Biochemist: The target is an archaeal MoaD/ThiS family protein, with this sequence: MITVKVRILTGLKNKVGSDEVTLLFDKPVSIRRVLEAICEKFNLRNEDIFWFNILRPDLRIFVNGVDYLILGGLDAIIEQSCEIVLLGVSHGG

The starting minibinder is: SRREYNLLHLQLRNAFTAIMFGRGGVPEAARFSRRLIALGEEEANALVASTYVFLLESGKRLSPELHRVMREGIRRIEDPELKRAFTERARAAQ

Predicted starting complex, target first:
Amino acid sequence: MITVKVRILTGLKNKVGSDEVTLLFDKPVSIRRVLEAICEKFNLRNEDIFWFNILRPDLRIFVNGVDYLILGGLDAIIEQSCEIVLLGVSHGG
Amino acid sequence: SRREYNLLHLQLRNAFTAIMFGRGGVPEAARFSRRLIALGEEEANALVASTYVFLLESGKRLSPELHRVMREGIRRIEDPELKRAFTERARAAQ
Repeated sequence: MITVKVRILTGLKNKVGSDEVTLLFDKPVSIRRVLEAICEKFNLRNEDIFWFNILRPDLRIFVNGVDYLILGGLDAIIEQSCEIVLLGVSHGG
Repeated sequence: SRREYNLLHLQLRNAFTAIMFGRGGVPEAARFSRRLIALGEEEANALVASTYVFLLESGKRLSPELHRVMREGIRRIEDPELKRAFTERARAAQ
């Protein structure tokens, strides 16, 4: 049993209605699968997270404080319980 | 390769962040977009195209060089529906 705690910060908070969610998986899953599970749980459209299977440019993902791109991108596998931060970069002009 | 793509993706995203906060980044975005396009992968072209649309819709001033490079990302997209979507959004944002 893998517990993934996801903190949802600026950019998505209004659509999710929560600033934290816990997901449970019975086997290792990709970061992409975690994001898909968030969409399913909160009835988000695919376009709220992905533009054409690529993370939206204004979103950031950190797994235990490490940028997901350093971990291997969306296809990197989560093998142990962890914390994920999902946040949007707001433009200030 | 996947590793090369992920590193260039990170670099373009850092340049994107700098542009979004008014802290330079335009020459870097052009450089890393060019390298992504050179990979010849649909995902890399889509990354460049989506980044371009986001910058335009955010009202950011881009150099003529960055416009040319990122438009090339859109032109390189092989999926016609995807190319049309990015082309139309980029046009509408200008």

Structural biologist: Every structure and binding change here is a computational prediction, not an experimental observation.

Biochemist: What does Ala46→Leu do in the binder's third helix?

Structural biologist: It brings a predicted gain and becomes the parent sequence, the basis for comparison. Both residues only graze the target's Ile54, so direct contact explains little. Elsewhere, binder Arg13 gains hydrogen bonds to the backbone of target Leu55 and Arg56, and loses an unfavorable approach to Arg60, which may account for the gain.

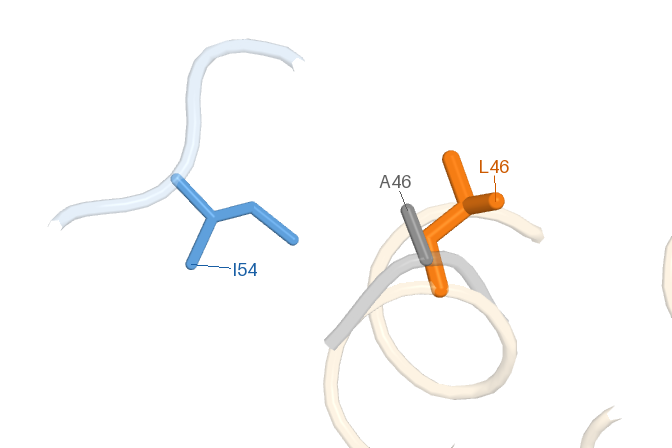
Binder Ala46→Leu beside target Ile54, with the old side chain gray, the new one orange and target residues blue. The close-ups each come from a single predicted structure, whose polar contacts are dashed; the description keeps to bonds found in a majority of the models.

Biochemist: And Lys60→Gln, in a binder loop?

Structural biologist: Predicted affinity is essentially unchanged, so Lys stays. Either side chain just brushes the target's His91, and the charge seems unimportant.

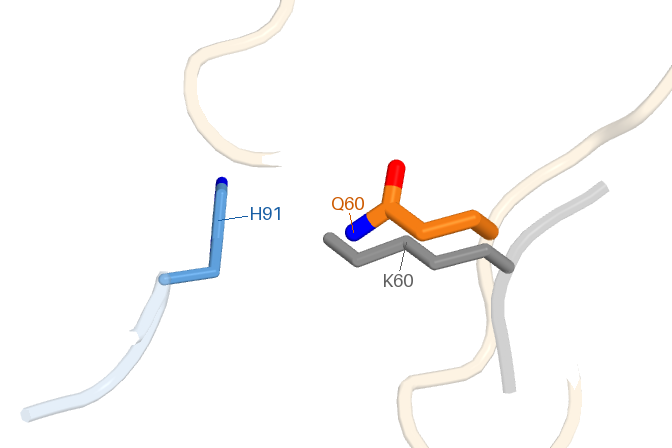
Lys60→Gln near target His91.

Biochemist: What about Asn14→Glu in the first helix?

Structural biologist: The modelled interaction gets weaker. Asn14 hydrogen-bonds to the target's Arg60, while Glu finds no lasting partner. An acid could pair with arginine, but geometry apparently matters more than charge here. Asn stays.

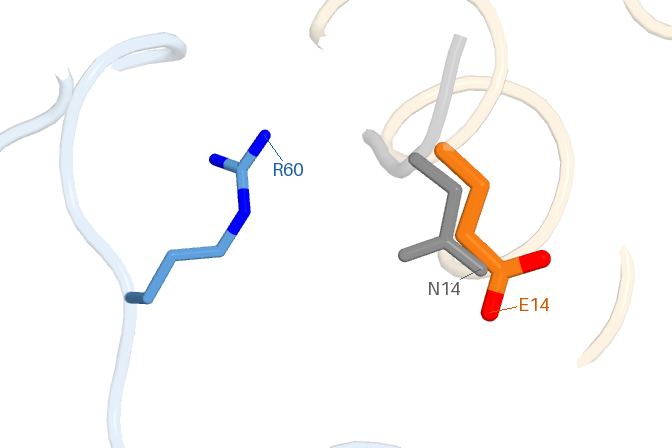
Asn14→Glu with target Arg60.

Biochemist: How does Phe54→Tyr fare in the third helix?

Structural biologist: It scores above the parent sequence and is carried forward. The ring still lies against the target's Trp51, Pro57 and Asp58, and now there is a hydrogen bond to Asp58. The added hydroxyl plausibly suits a ring sitting beside that carboxylate.

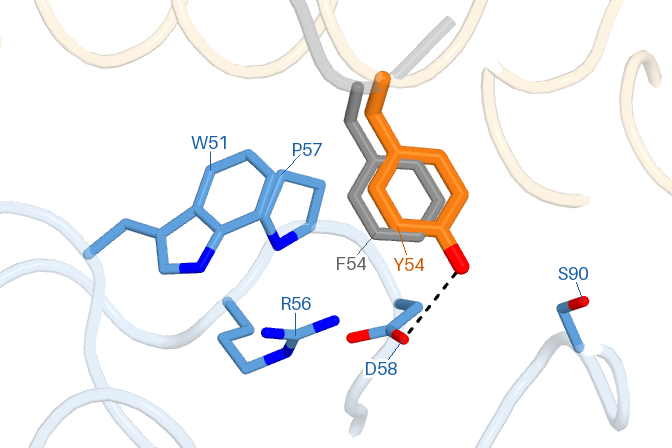
Phe54→Tyr among target Trp51, Pro57 and Asp58.

Biochemist: What happens with Leu10→Glu in the first helix?

Structural biologist: There is a large predicted loss, and Leu is retained. Leu10 nestles against the target's Asp67, Leu69 and Ile70. Glu occupies the same spot, putting a negative charge beside Asp67 and two hydrophobic side chains, which probably explains the penalty. Binder Arg13 also loses hydrogen bonds to the target backbone.

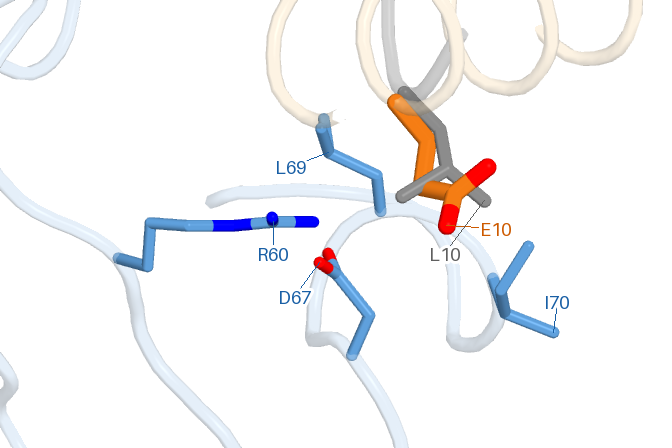
Leu10→Glu against target Asp67, Leu69 and Ile70.

Biochemist: And Asn6→Leu, one helical turn earlier?

Structural biologist: Predicted affinity decreases, so Asn remains. It touches the target's Leu69 and hydrogen-bonds to the backbone of Gly72. Leu merely rests against Gly72, suggesting that this exposed backbone prefers a polar partner.

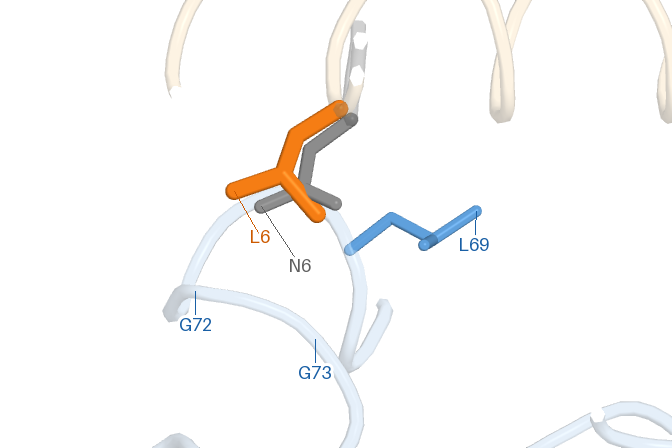
Asn6→Leu near target Leu69 and Gly72.

Biochemist: The next trial combines Arg31→Glu, Leu46→Ala, Tyr54→Phe and Ser58→Gln. What results?

Structural biologist: The set scores below the parent sequence and is dropped. Binder position 31, in the second helix, stays clear of the target, and Gln58 only skims its Gly93. The other substitutions undo both earlier gains, removing the hydrogen bond to target Asp58. Those reversals are likely contributors, though this trial cannot apportion the loss.

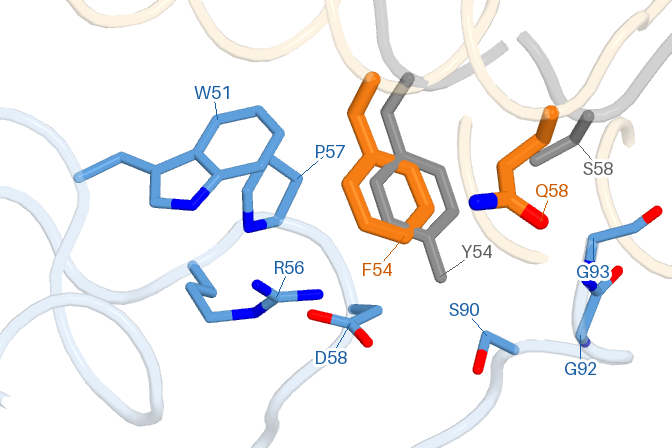
Tyr54→Phe and Ser58→Gln near target Trp51, Pro57, Asp58 and Gly93.

Biochemist: What does Phe16→Ile do in the first helix?

Structural biologist: It is predicted to destabilize the complex, so Phe stays. The ring covers the target's Pro57 and Asp58, whereas the shorter, branched Ile hardly reaches Pro57. Hydrogen bonds from binder Arg13 to Pro57 and Tyr54 to Asp58 also disappear, so the ring may support its neighbors.

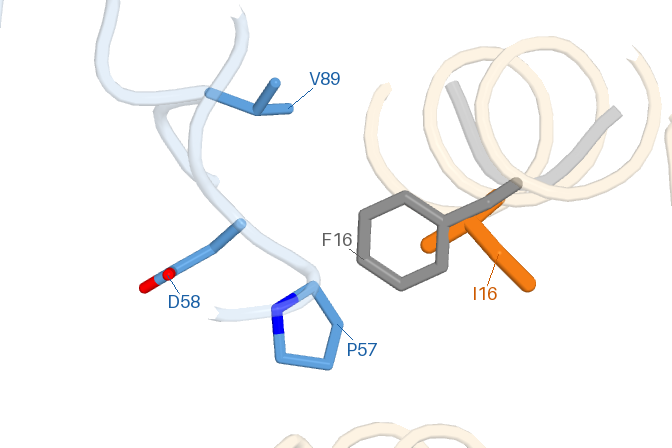
Phe16→Ile beside target Pro57 and Asp58.

Biochemist: And Met20→Val, further along that helix?

Structural biologist: The prediction hardly moves, and Met is kept. Both hydrophobic side chains meet the target's Val89, so the smaller one seems sufficient for that contact.

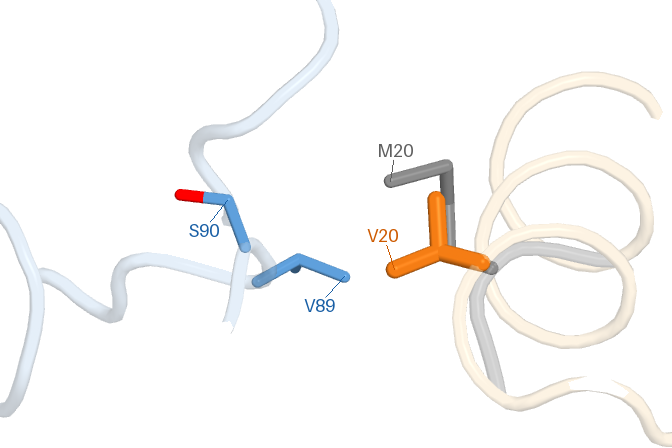
Met20→Val with target Val89 and Ser90.

Biochemist: What about Arg13→Lys, Lys60→Ile, Arg71→Glu and Leu82→Lys together?

Structural biologist: Predicted affinity increases, making this the parent sequence. In the first helix, Lys13 preserves Arg's hydrogen bonds to the backbone of target Arg56, Pro57 and Leu59, though not Leu55; its ammonium group suits backbone carbonyls. Ile60 gains a contact with target His91. Glu71, in the fourth helix, makes no steady contact, while Lys82, in the fifth, meets target Phe52 as Leu did. The new His91 contact may help, but no substitution can be credited individually.

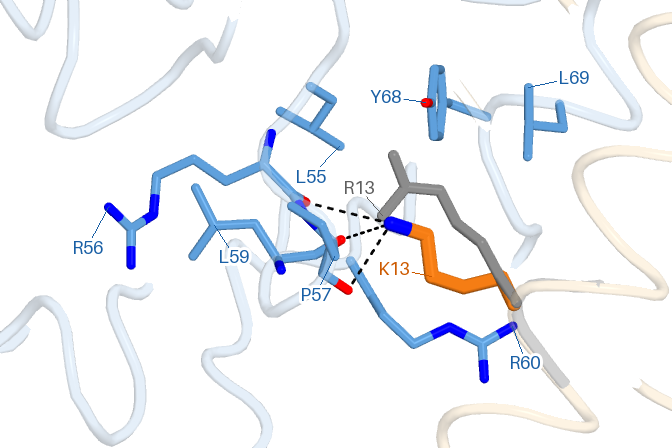
Arg13→Lys among target Leu55, Arg56, Pro57, Leu59 and Arg60.

Biochemist: How do Leu10→Met, Phe16→Tyr, Leu46→Ala and Lys82→Glu fare as a group?

Structural biologist: They give a predicted loss and are set aside. Met10, Ala46 and Glu82 keep their predecessors' target partners. Tyr16 hydrogen-bonds to the backbone of target Pro57 but leaves Asp58 and Val89, and binder Tyr54 loses its bond to Asp58. That rearrangement could be costly, as could reversing the earlier Leu46 gain.

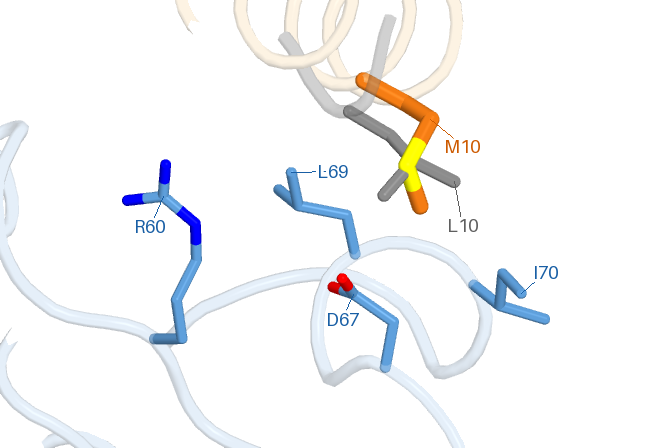
Leu10→Met against target Asp67, Leu69 and Ile70.

Biochemist: And His9→Ser, Glu43→Gln, Phe86→Leu and Arg89→Leu?

Structural biologist: Together they weaken the modelled interaction, so none is kept. Ser9 still touches the target's Leu69, and Leu86 its Phe52. However, Gln43 lets go of target Ile54, and Leu89 trades Arg's contact with Trp51 for a glancing one with Phe52. Thinner coverage of this hydrophobic patch is one possible cause.

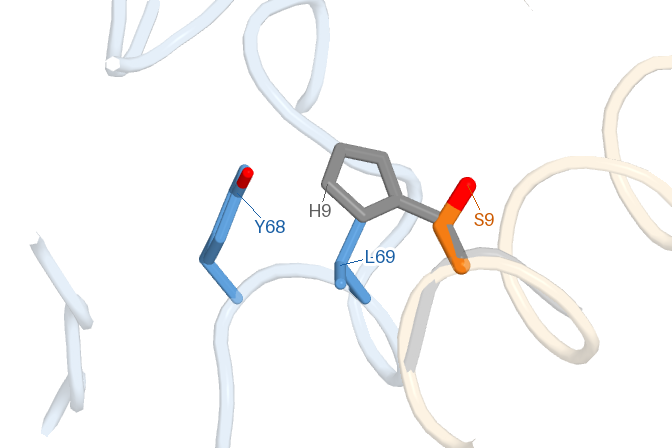
His9→Ser near target Tyr68 and Leu69.

Biochemist: What comes of combining Met20→Phe, Val53→Ser, Tyr54→Met and Ile60→Leu?

Structural biologist: This variant scores below the parent sequence, which stands. Phe20 still spans target Val89 to His91, and position 53 remains marginal to Trp51. Met54 keeps Tyr's partners and adds Arg56, but lacks the Asp58 hydrogen bond. Leu60 loses target His91, and binder Thr17 loses its bond to Arg60. With so many changes, the cause is unresolved.

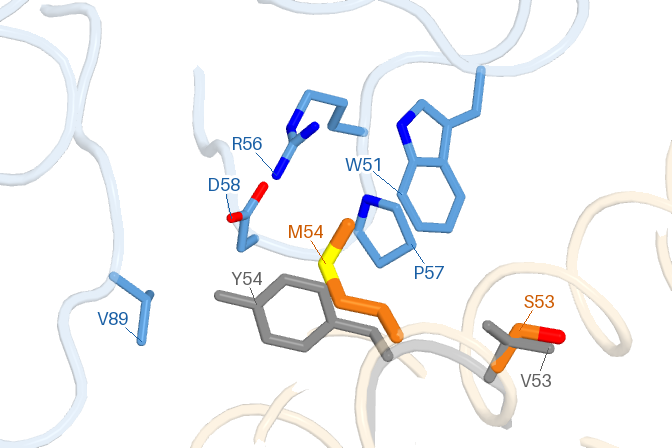
Tyr54→Met and Val53→Ser near target Trp51, Arg56, Pro57 and Asp58.

Biochemist: What does Tyr54→Leu do alone?

Structural biologist: It scores about level with the parent sequence, so Tyr stays. Leu contacts the target's Trp51, Pro57 and Asp58 without the hydrogen bond, while binder Leu47 gains contact with target Ile54, and Ser50 with Trp51 and Pro57. The bond thus appears dispensable, perhaps because nearby packing compensates.

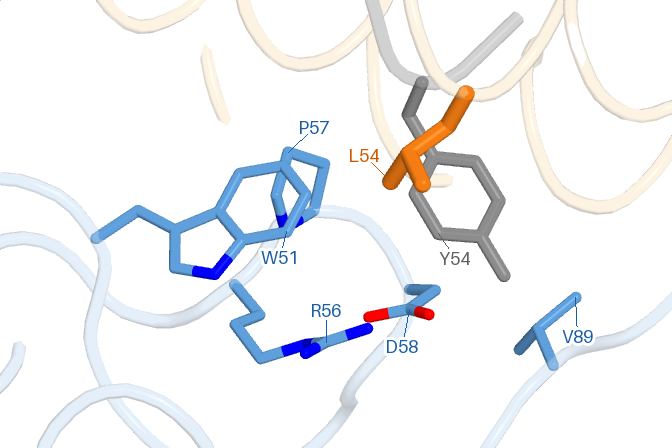
Tyr54→Leu among target Trp51, Pro57 and Asp58.

Biochemist: And Arg2→Glu, at the start of the first helix?

Structural biologist: There is no clear predicted change, and Arg remains. It has no stable target contact, while Glu comes near the target's Asp75. Like charges seem tolerable at this edge, perhaps because water screens them.

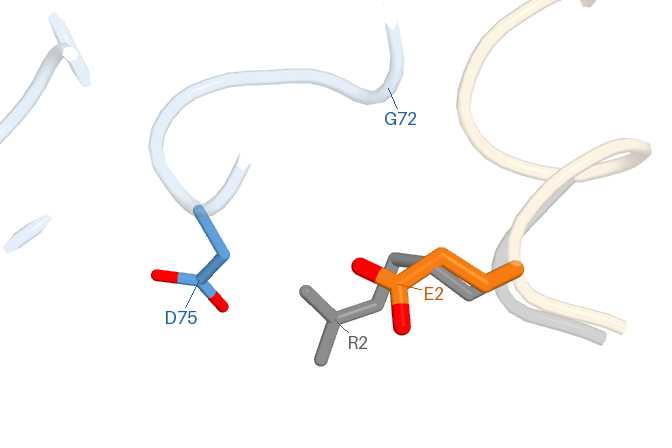
Arg2→Glu near target Asp75.

Biochemist: How about Ser50→Gln in the third helix?

Structural biologist: Predicted affinity holds steady, so Ser is retained. Ser lightly touches the target's Trp51 and Pro57; Gln hydrogen-bonds to the Trp51 backbone and lies against Ile54 and Pro57. Binder Ala85 loses target Phe52, but the contacts don't clearly explain why the additions bring nothing.

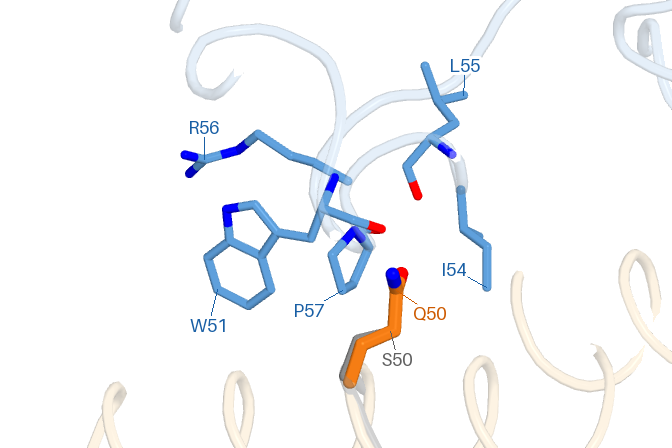
Ser50→Gln with target Trp51, Ile54 and Pro57.

Biochemist: And Lys82→Ala in the fifth helix?

Structural biologist: The modelled interaction is about as strong as before, and Lys stays. Ala still reaches the target's Phe52, suggesting that neither length nor charge is needed there.

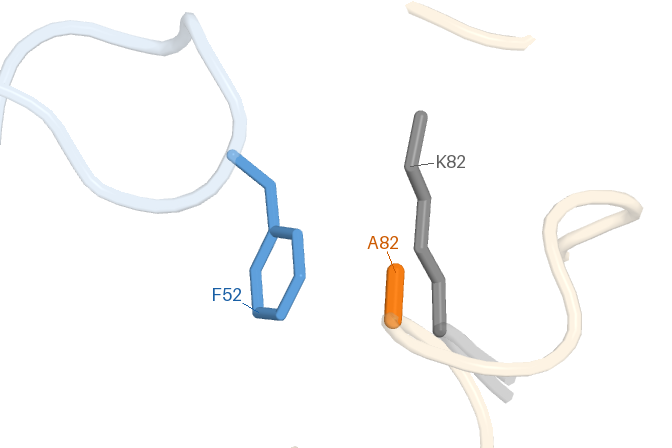
Lys82→Ala beside target Phe52.

Biochemist: Which design comes out best overall?

Structural biologist: The one carrying Arg13→Lys, Ala46→Leu, Phe54→Tyr, Lys60→Ile, Arg71→Glu and Leu82→Lys. It scores far above the start, with a confidently predicted interface. Its sequence is: SRREYNLLHLQLKNAFTAIMFGRGGVPEAARFSRRLIALGEEEANLLVASTYVYLLESGIRLSPELHRVMEEGIRRIEDPEKKRAFTERARAAQ

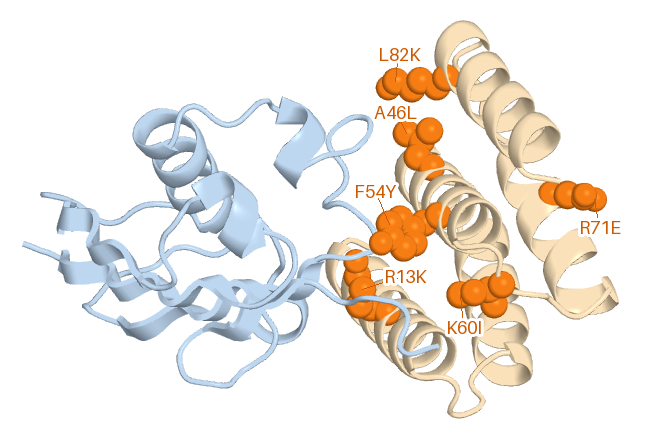
The whole final complex, with the target pale blue, the binder pale orange and side chains that differ from the start as orange spheres.

Biochemist: So what does this target want from a binder?

Structural biologist: The predictions favor a first helix mixing hydrophobic and polar contacts: Leu10 against target Leu69 and Ile70, Phe16 over Pro57, and Met or Val at position 20 against Val89. Between and beside these, Asn6 bonds to the target's Gly72 backbone, Asn14 and Thr17 to its Arg60, and Lys or Arg at position 13 to the backbone around Pro57.

In the third helix, they favor Leu46 near target Ile54, and Tyr or Leu at position 54 by Trp51 and Pro57. Binder Ile60 against His91, and Phe86 and Arg89 against Phe52 and Trp51, complete the interface, though their support comes only from combined substitutions. Binder positions 2, 50 and 82 tolerate the single changes tried.

Above all, the predictions argue against an acid at binder position 10, beside target Asp67. They also disfavor Leu at 6, Glu at 14 and Ile at 16, each of which gives up a hydrogen bond or a ring contact.